Q: The target is cold shock-like protein CspA: MQTGIVKWFNDAKGFGFIKPDAGGDDLFAHFSEIRAEGFKSLQENQRVQFEVKNGPKGLQAANITPL

The starting nanobody is: QVQLVESGGGLVQAGDSLRLSCAASGRTSGTFFMGWFRQALGKEREFVAVIIWSVGFTYYTDSVKGRFTISRDNAKNTVYLQMNSLKPEDTAVYYCARTPEDRGRYFERPSSYDYWGQGTQVTVSS

Predicted starting complex, target first:
Amino acid sequence: MQTGIVKWFNDAKGFGFIKPDAGGDDLFAHFSEIRAEGFKSLQENQRVQFEVKNGPKGLQAANITPL
Amino acid sequence: QVQLVESGGGLVQAGDSLRLSCAASGRTSGTFFMGWFRQALGKEREFVAVIIWSVGFTYYTDSVKGRFTISRDNAKNTVYLQMNSLKPEDTAVYYCARTPEDRGRYFERPSSYDYWGQGTQVTVSS
């Protein structure tokens, strides 16, 4: 369980990147991992809580919850 | 510095397939996007496809969806564009390009890309 900020998110394409507070490489964030009701989107500089998922295509943010 | 070299272009007939390669050399680090653009005679350079290197996520312009496939080979530092069912409208110089992740928000814009290959000509006759 980590925290970070949304670096950017492209609503039309449904993805973006999160900068972890703990450091390291920015993490890919897909809209399907956003835990929110309604339209799943993130905003630049939004604070989030998330898990790091080691999927078949590499490390990604998972279970992304707005803070 | 990063150098990009495209290959695999040529003259083909409509309905044929071609596979383009883009070999990358030089220093690479961090998260980046690799894209293919094309420029037909008298037109501006336009987006074709992109791959996010770290996760393999891909996106395509509408006119090539279902016909073109972008892929990567990490071991060879190479990006491919498999072009199937080619049409005369696909005739262009195809360019490989690379940009760091923080400019990848606008991956469809040529101005977002730091490194460009010299291009490879694809000509599709009717």

A: All structures and binding effects here are predictions, not experimental findings.

Q: Numbering sequentially along each chain, is the binder's V55F+G104V+F107G a gain, a loss or neutral for binding?

A: A predicted loss. In the parent, V55 rests on target F28 and Q60, F107 on target K13 and F15, and G104 grazes target W8. The design cannot be placed reliably, so its new contacts are unknown.

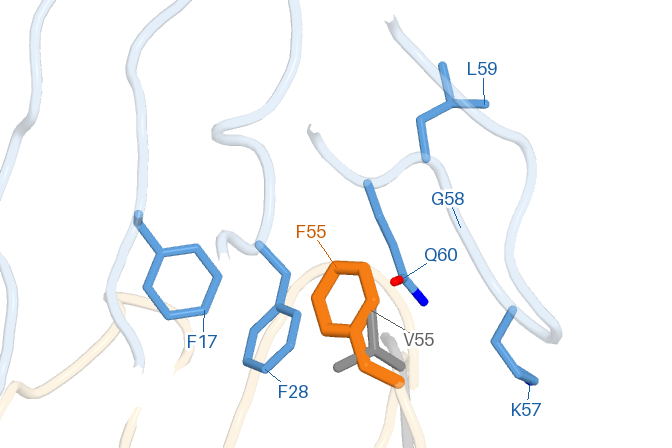
V55F near target F28 and Q60, with the old side chain gray, the new one orange and target residues blue. The close-ups each come from a single predicted structure, whose polar contacts are dashed; the text follows the consensus of the predictions, so the two can differ.

Q: Would F33I+E101K+F107E be a step backward?

A: Yes, predicted binding worsens greatly. F33 covered target W8, F15 and F17, and E101 paired with target K7. The new pose is uncertain, but losing two aromatic rings and reversing a charge may each hurt.

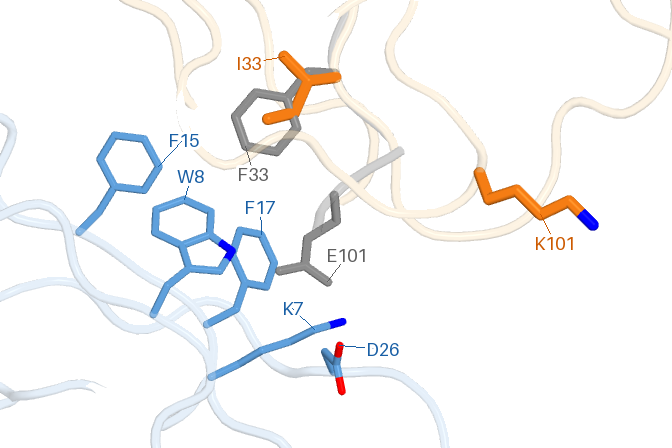
E101K and F33I, overlaid on the parent's pose, near target K7, W8 and F17.

Q: Could V55S give a tighter hold?

A: No, a looser one is predicted, with no dependable pose. Small, polar serine probably cannot replace valine's hydrophobic contact with target F28.

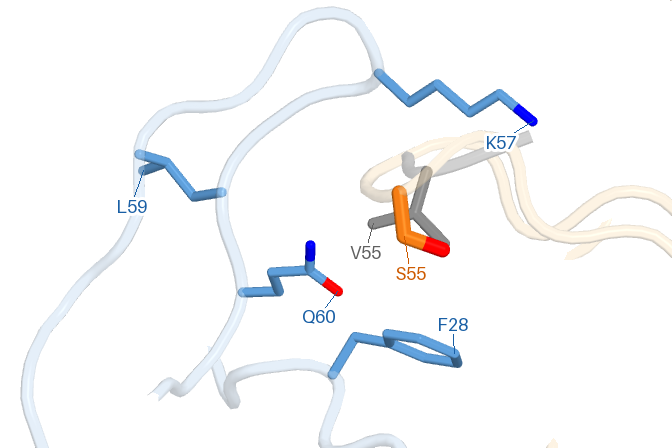
V55S near target F28 and Q60.

Q: How would you label S54N+E101K+R105T?

A: A computed loss. S54 only brushed the target, while E101 and R105 formed salt bridges with target K7 and E44. Without a trustworthy new structure, the cause stays open.

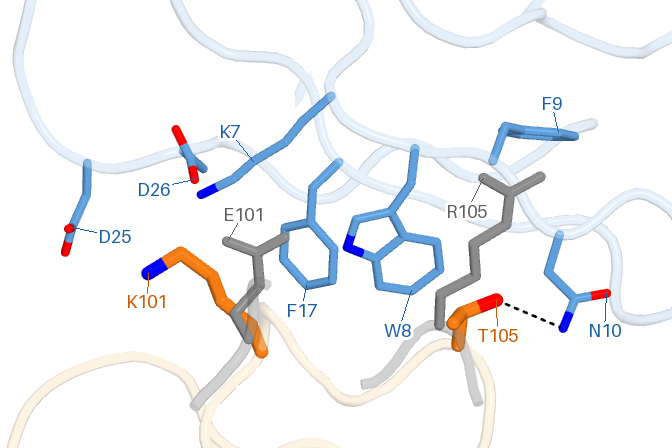
E101K and R105T near target K7, W8 and N10.

Q: Is E101F+D102E a step backward?

A: Yes, modelled binding worsens, and the pose is unresolved. Phenylalanine cannot keep E101's salt bridge to target K7, though lengthening D102, which had little contact, may also matter.

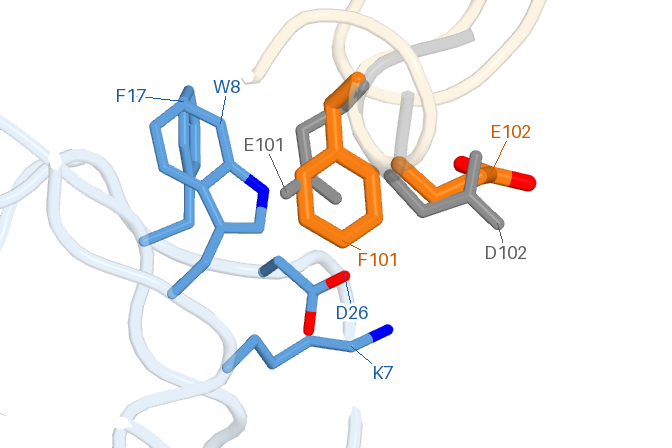
E101F and D102E near target K7 and W8.

Q: Might F33G+I52L+Y59L tighten the hold?

A: No, the predicted hold is far looser. F33 and I52 together covered target W8, F15, F17 and F28, while Y59 met target K13. No clear pose emerges, but glycine plausibly leaves a hole over that aromatic patch.

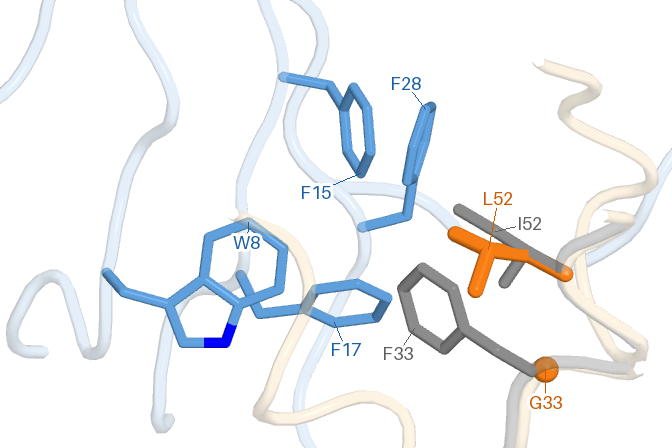
I52L and F33G, overlaid on the parent's pose, near target W8, F15, F17 and F28.

Q: Gain, loss or neutral for E101A+R105E+F107Y?

A: A predicted gain, and this becomes the parent. A101 gives up the salt bridge to target K7 but keeps its backbone hydrogen bond to W8 and removes a negative charge near target D26. E105 loses the bridge to target E44, yet packs against and hydrogen-bonds to target N10 and adds a backbone bond to K13. Y107 retains the old ring's contacts. Less repulsion and better hydrogen bonding may both help, but no mutation is isolated.

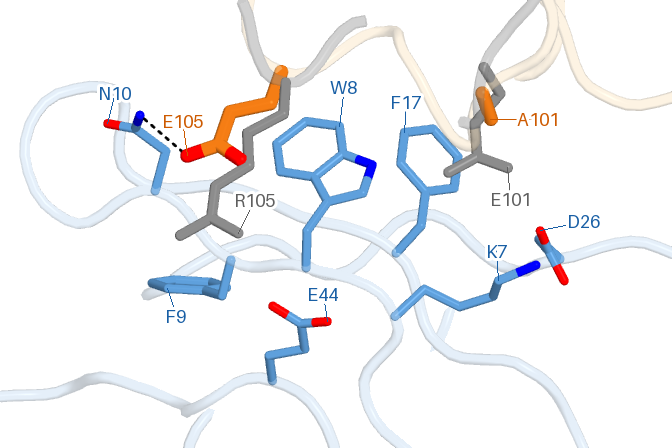
R105E and E101A near target W8, N10, D26 and E44.

Q: Would Y59R+Y107W+E108L set the binder back?

A: Yes, predicted binding falls sharply, leaving no reliable pose. Leucine cannot keep E108's salt bridge to target K13, and both tyrosines lying against target F15 are replaced.

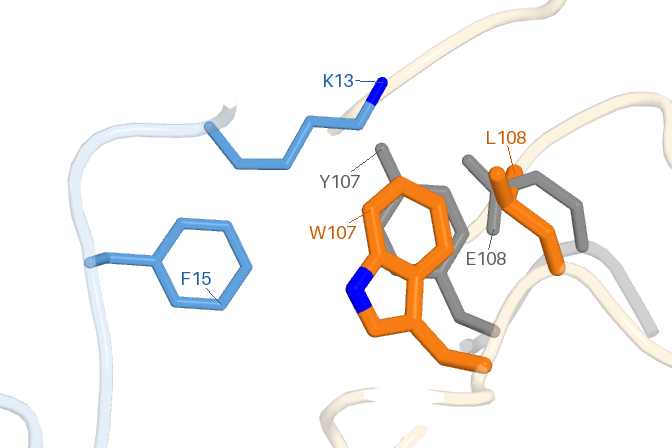
Y107W and E108L near target K13 and F15.

Q: Could D102F+G104S+E105R strengthen the grip?

A: No, a much weaker grip is expected. The parent's D102 pairs with target K7, and its E105 bonds to target N10 and K13. Removing both acids may be costly, though the new arrangement is unclear.

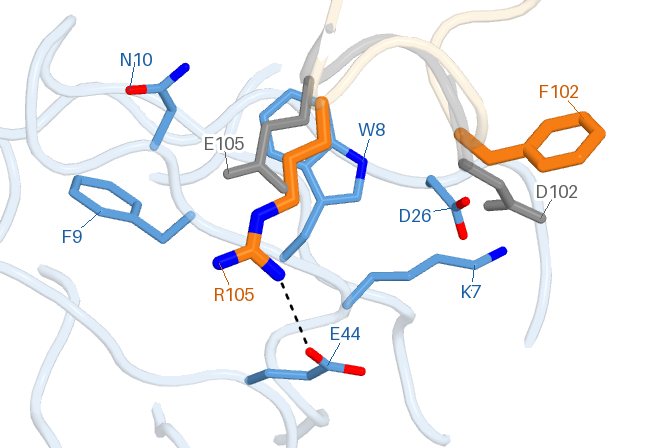
E105R and D102F near target K7, N10 and E44.

Q: Which label fits F57L+Y59F?

A: A modelled gain, and both mutations are carried forward. L57 still touches target F28 and F59 still touches target F15, so the contacts do not explain the improvement.

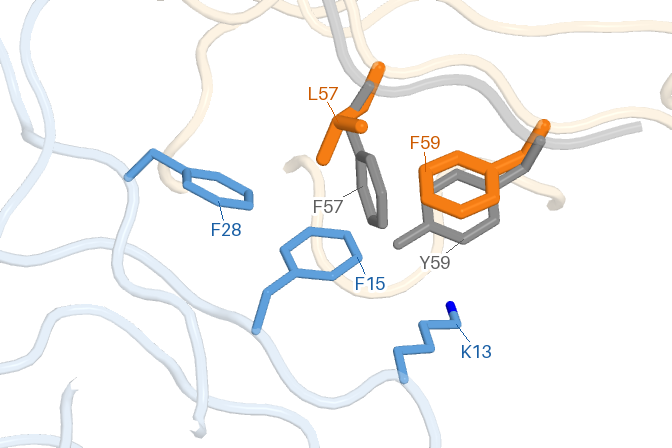
F57L and Y59F near target F15 and F28.

Q: Is T31S a step backward?

A: No, a predicted step forward, making it the parent. Serine keeps the hydrogen bond to target D26's backbone and leans on D26 instead of F17. Binder I52 gains contact with target F17, while binder D102 loses its salt bridge. Dropping threonine's methyl group may let the interface settle better.

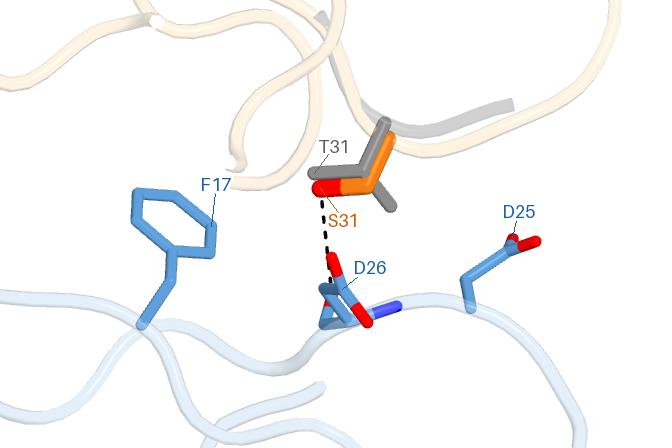
T31S near target F17 and D26.

Q: Could S31N+Y106D+Y107H hold more tightly?

A: No, far more loosely in the prediction. N31 keeps the bond to target D26, D106 makes no lasting contact, and H107 hydrogen-bonds to target K13. However, binder E105 loses its bonds to target N10 and K13, which may outweigh that addition.

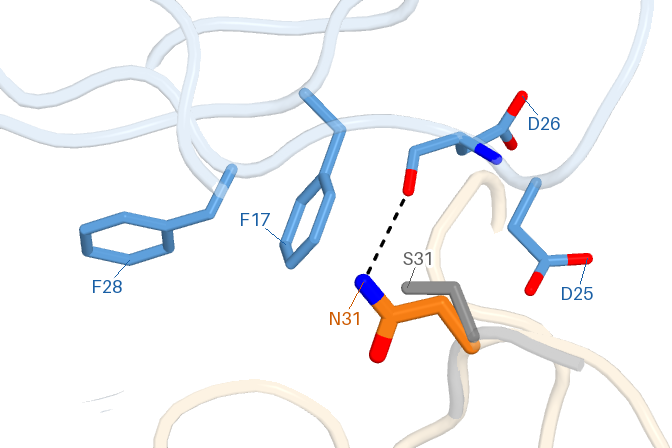
S31N near target D25 and D26.

Q: Is I52L alone a gain, a loss or neutral?

A: A predicted loss. Leucine reaches target F17 and F28 but no longer F15, although binder F33 picks up that ring. The two side chains are equal in size, so branching seems to matter.

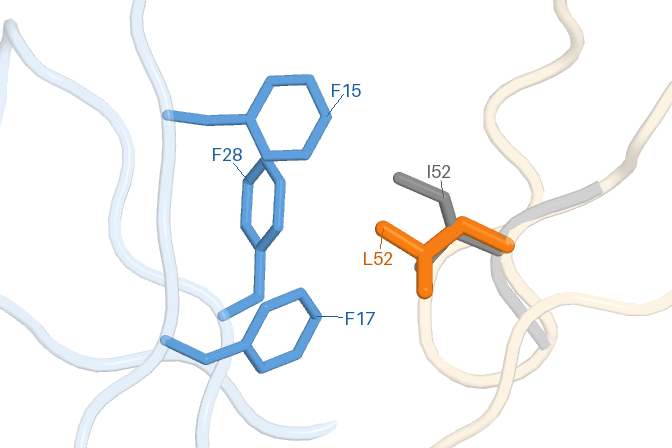
I52L near target F15, F17 and F28.

Q: Would G30A+Y107W be a setback?

A: Yes, computed binding worsens. A30 adds a backbone bond to target D25 and W107 reaches target F15, but binder I52 leaves target F28 and binder E105 loses its bond to N10. The added contacts apparently cost better ones.

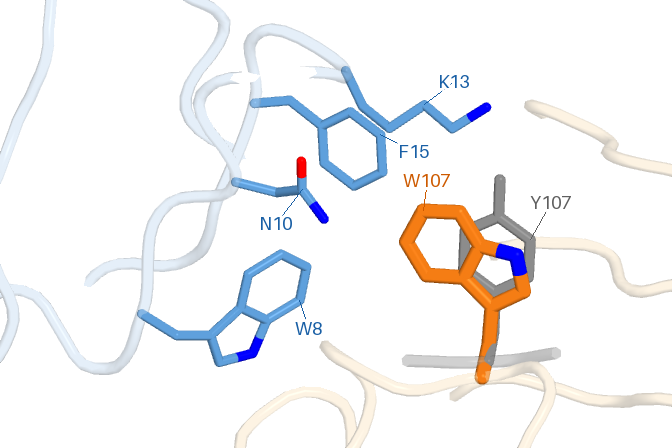
Y107W near target K13 and F15.

Q: Might S54F+E105R+Y107M bind more firmly?

A: No, much weaker binding is predicted. F54 finds little to touch, and M107 lies against target K13 and F15. R105 regains the salt bridge to target E44 but loses the backbone bond to K13 and the packing against N10, possibly a poor exchange.

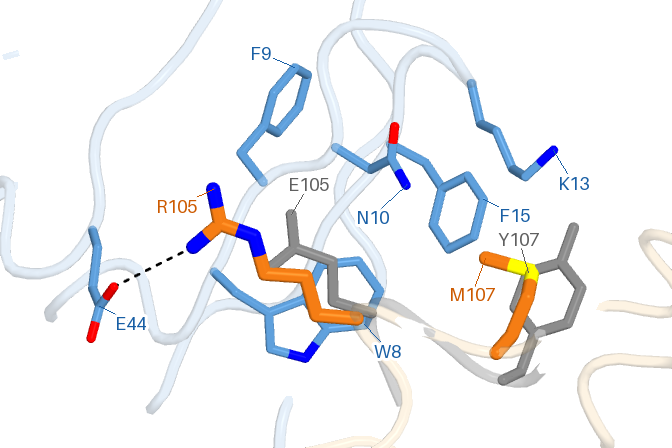
E105R and Y107M near target N10, K13 and E44.

Q: What label does S31Y+V55D+A101M get?

A: A large predicted loss, with no convincing pose. Two small residues become bulky and a charge replaces valine beside target F28, so crowding and lost hydrophobic contact are both plausible.

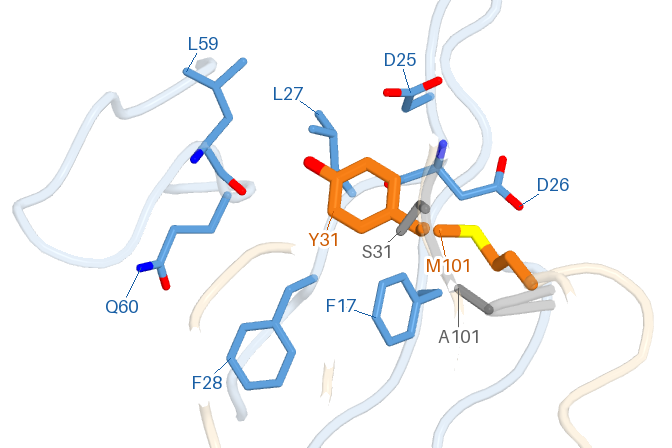
S31Y and A101M, overlaid on the parent's pose, near target F17 and D26.

Q: Does F59I+Y107I move the binder backward?

A: Yes, a long way in the model. The isoleucines still touch target F15 and K13, but binder E105 trades its contacts with target N10 and K13 for a backbone bond to N10. The rings may help position that binder loop.

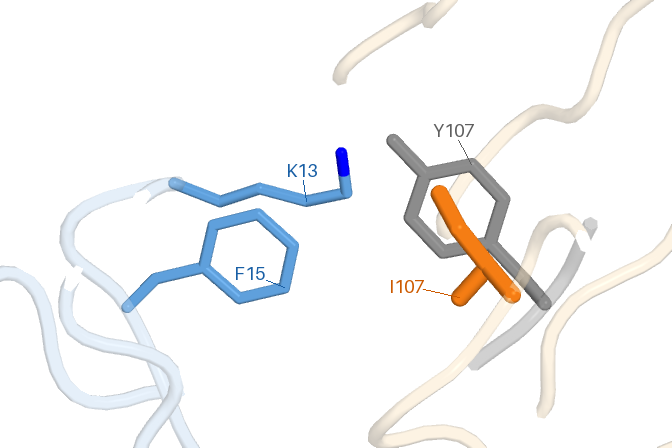
Y107I near target K13 and F15.

Q: Could G30S+S54E improve the hold?

A: No, the expected hold is far looser. S30 hydrogen-bonds to target D25 and E54 to target L59's backbone, while binder I52 loses target F28. The new polar bonds may not repay the cost of shedding water and disturbing the packing.

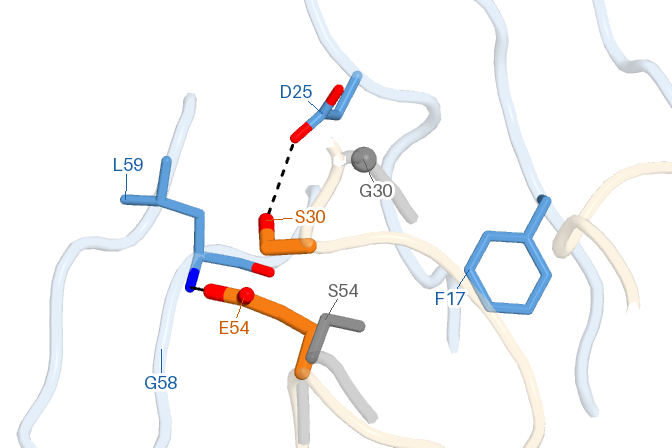
S54E and G30S near target D25, G58 and L59.

Q: Gain, loss or neutral for S54N+E105T?

A: A large computed loss. N54 stays peripheral, while T105 keeps only target W8, perhaps being too short to bond with N10. Binder Y107 gains a hydrogen bond to target K13, but binder E108 loses its salt bridge there.

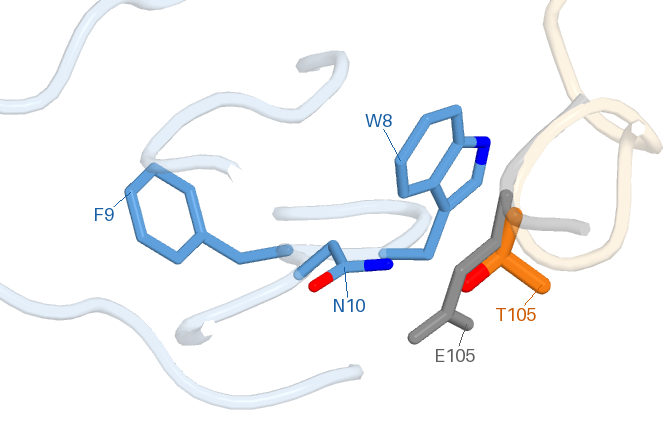
E105T near target W8 and N10.

Q: Which design is best overall?

A: The one carrying T31S+F57L+Y59F+E101A+R105E+F107Y, with a confidently modelled interface and far better predicted binding than the start: QVQLVESGGGLVQAGDSLRLSCAASGRTSGSFFMGWFRQALGKEREFVAVIIWSVGLTFYTDSVKGRFTISRDNAKNTVYLQMNSLKPEDTAVYYCARTPADRGEYYERPSSYDYWGQGTQVTVSS

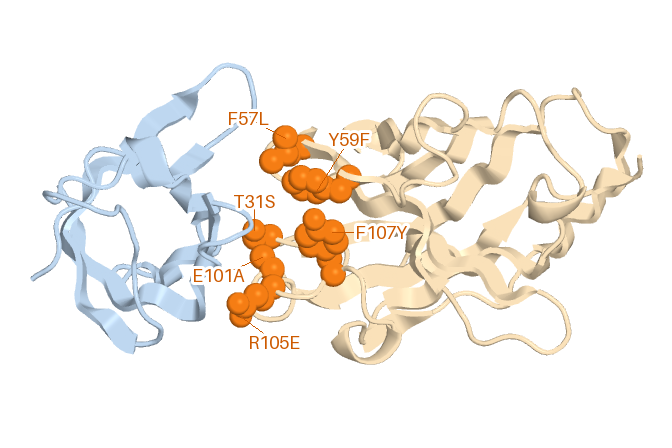
The final complex, with the target pale blue, the binder pale orange and the mutated side chains as orange spheres.

Q: What does this target want from a binder?

A: The predictions favor hydrophobic cover for the target's exposed W8, F15, F17 and F28, supplied by binder F33, I52, V55, L57 and F59. Single mutations support isoleucine over leucine at 52, valine over serine at 55, and serine over threonine at 31, beside target D26.

Less directly, combined mutations favor a small residue at binder position 101, glutamate at 105 to bond with target N10 and K13, and tyrosine at 107 with glutamate at 108 to engage that same lysine. The predictions argue against stripping the binder's rings at 33, 59 and 107, adding bulk at 31 and 101, or gaining hydrogen bonds at the rim at the expense of the central packing.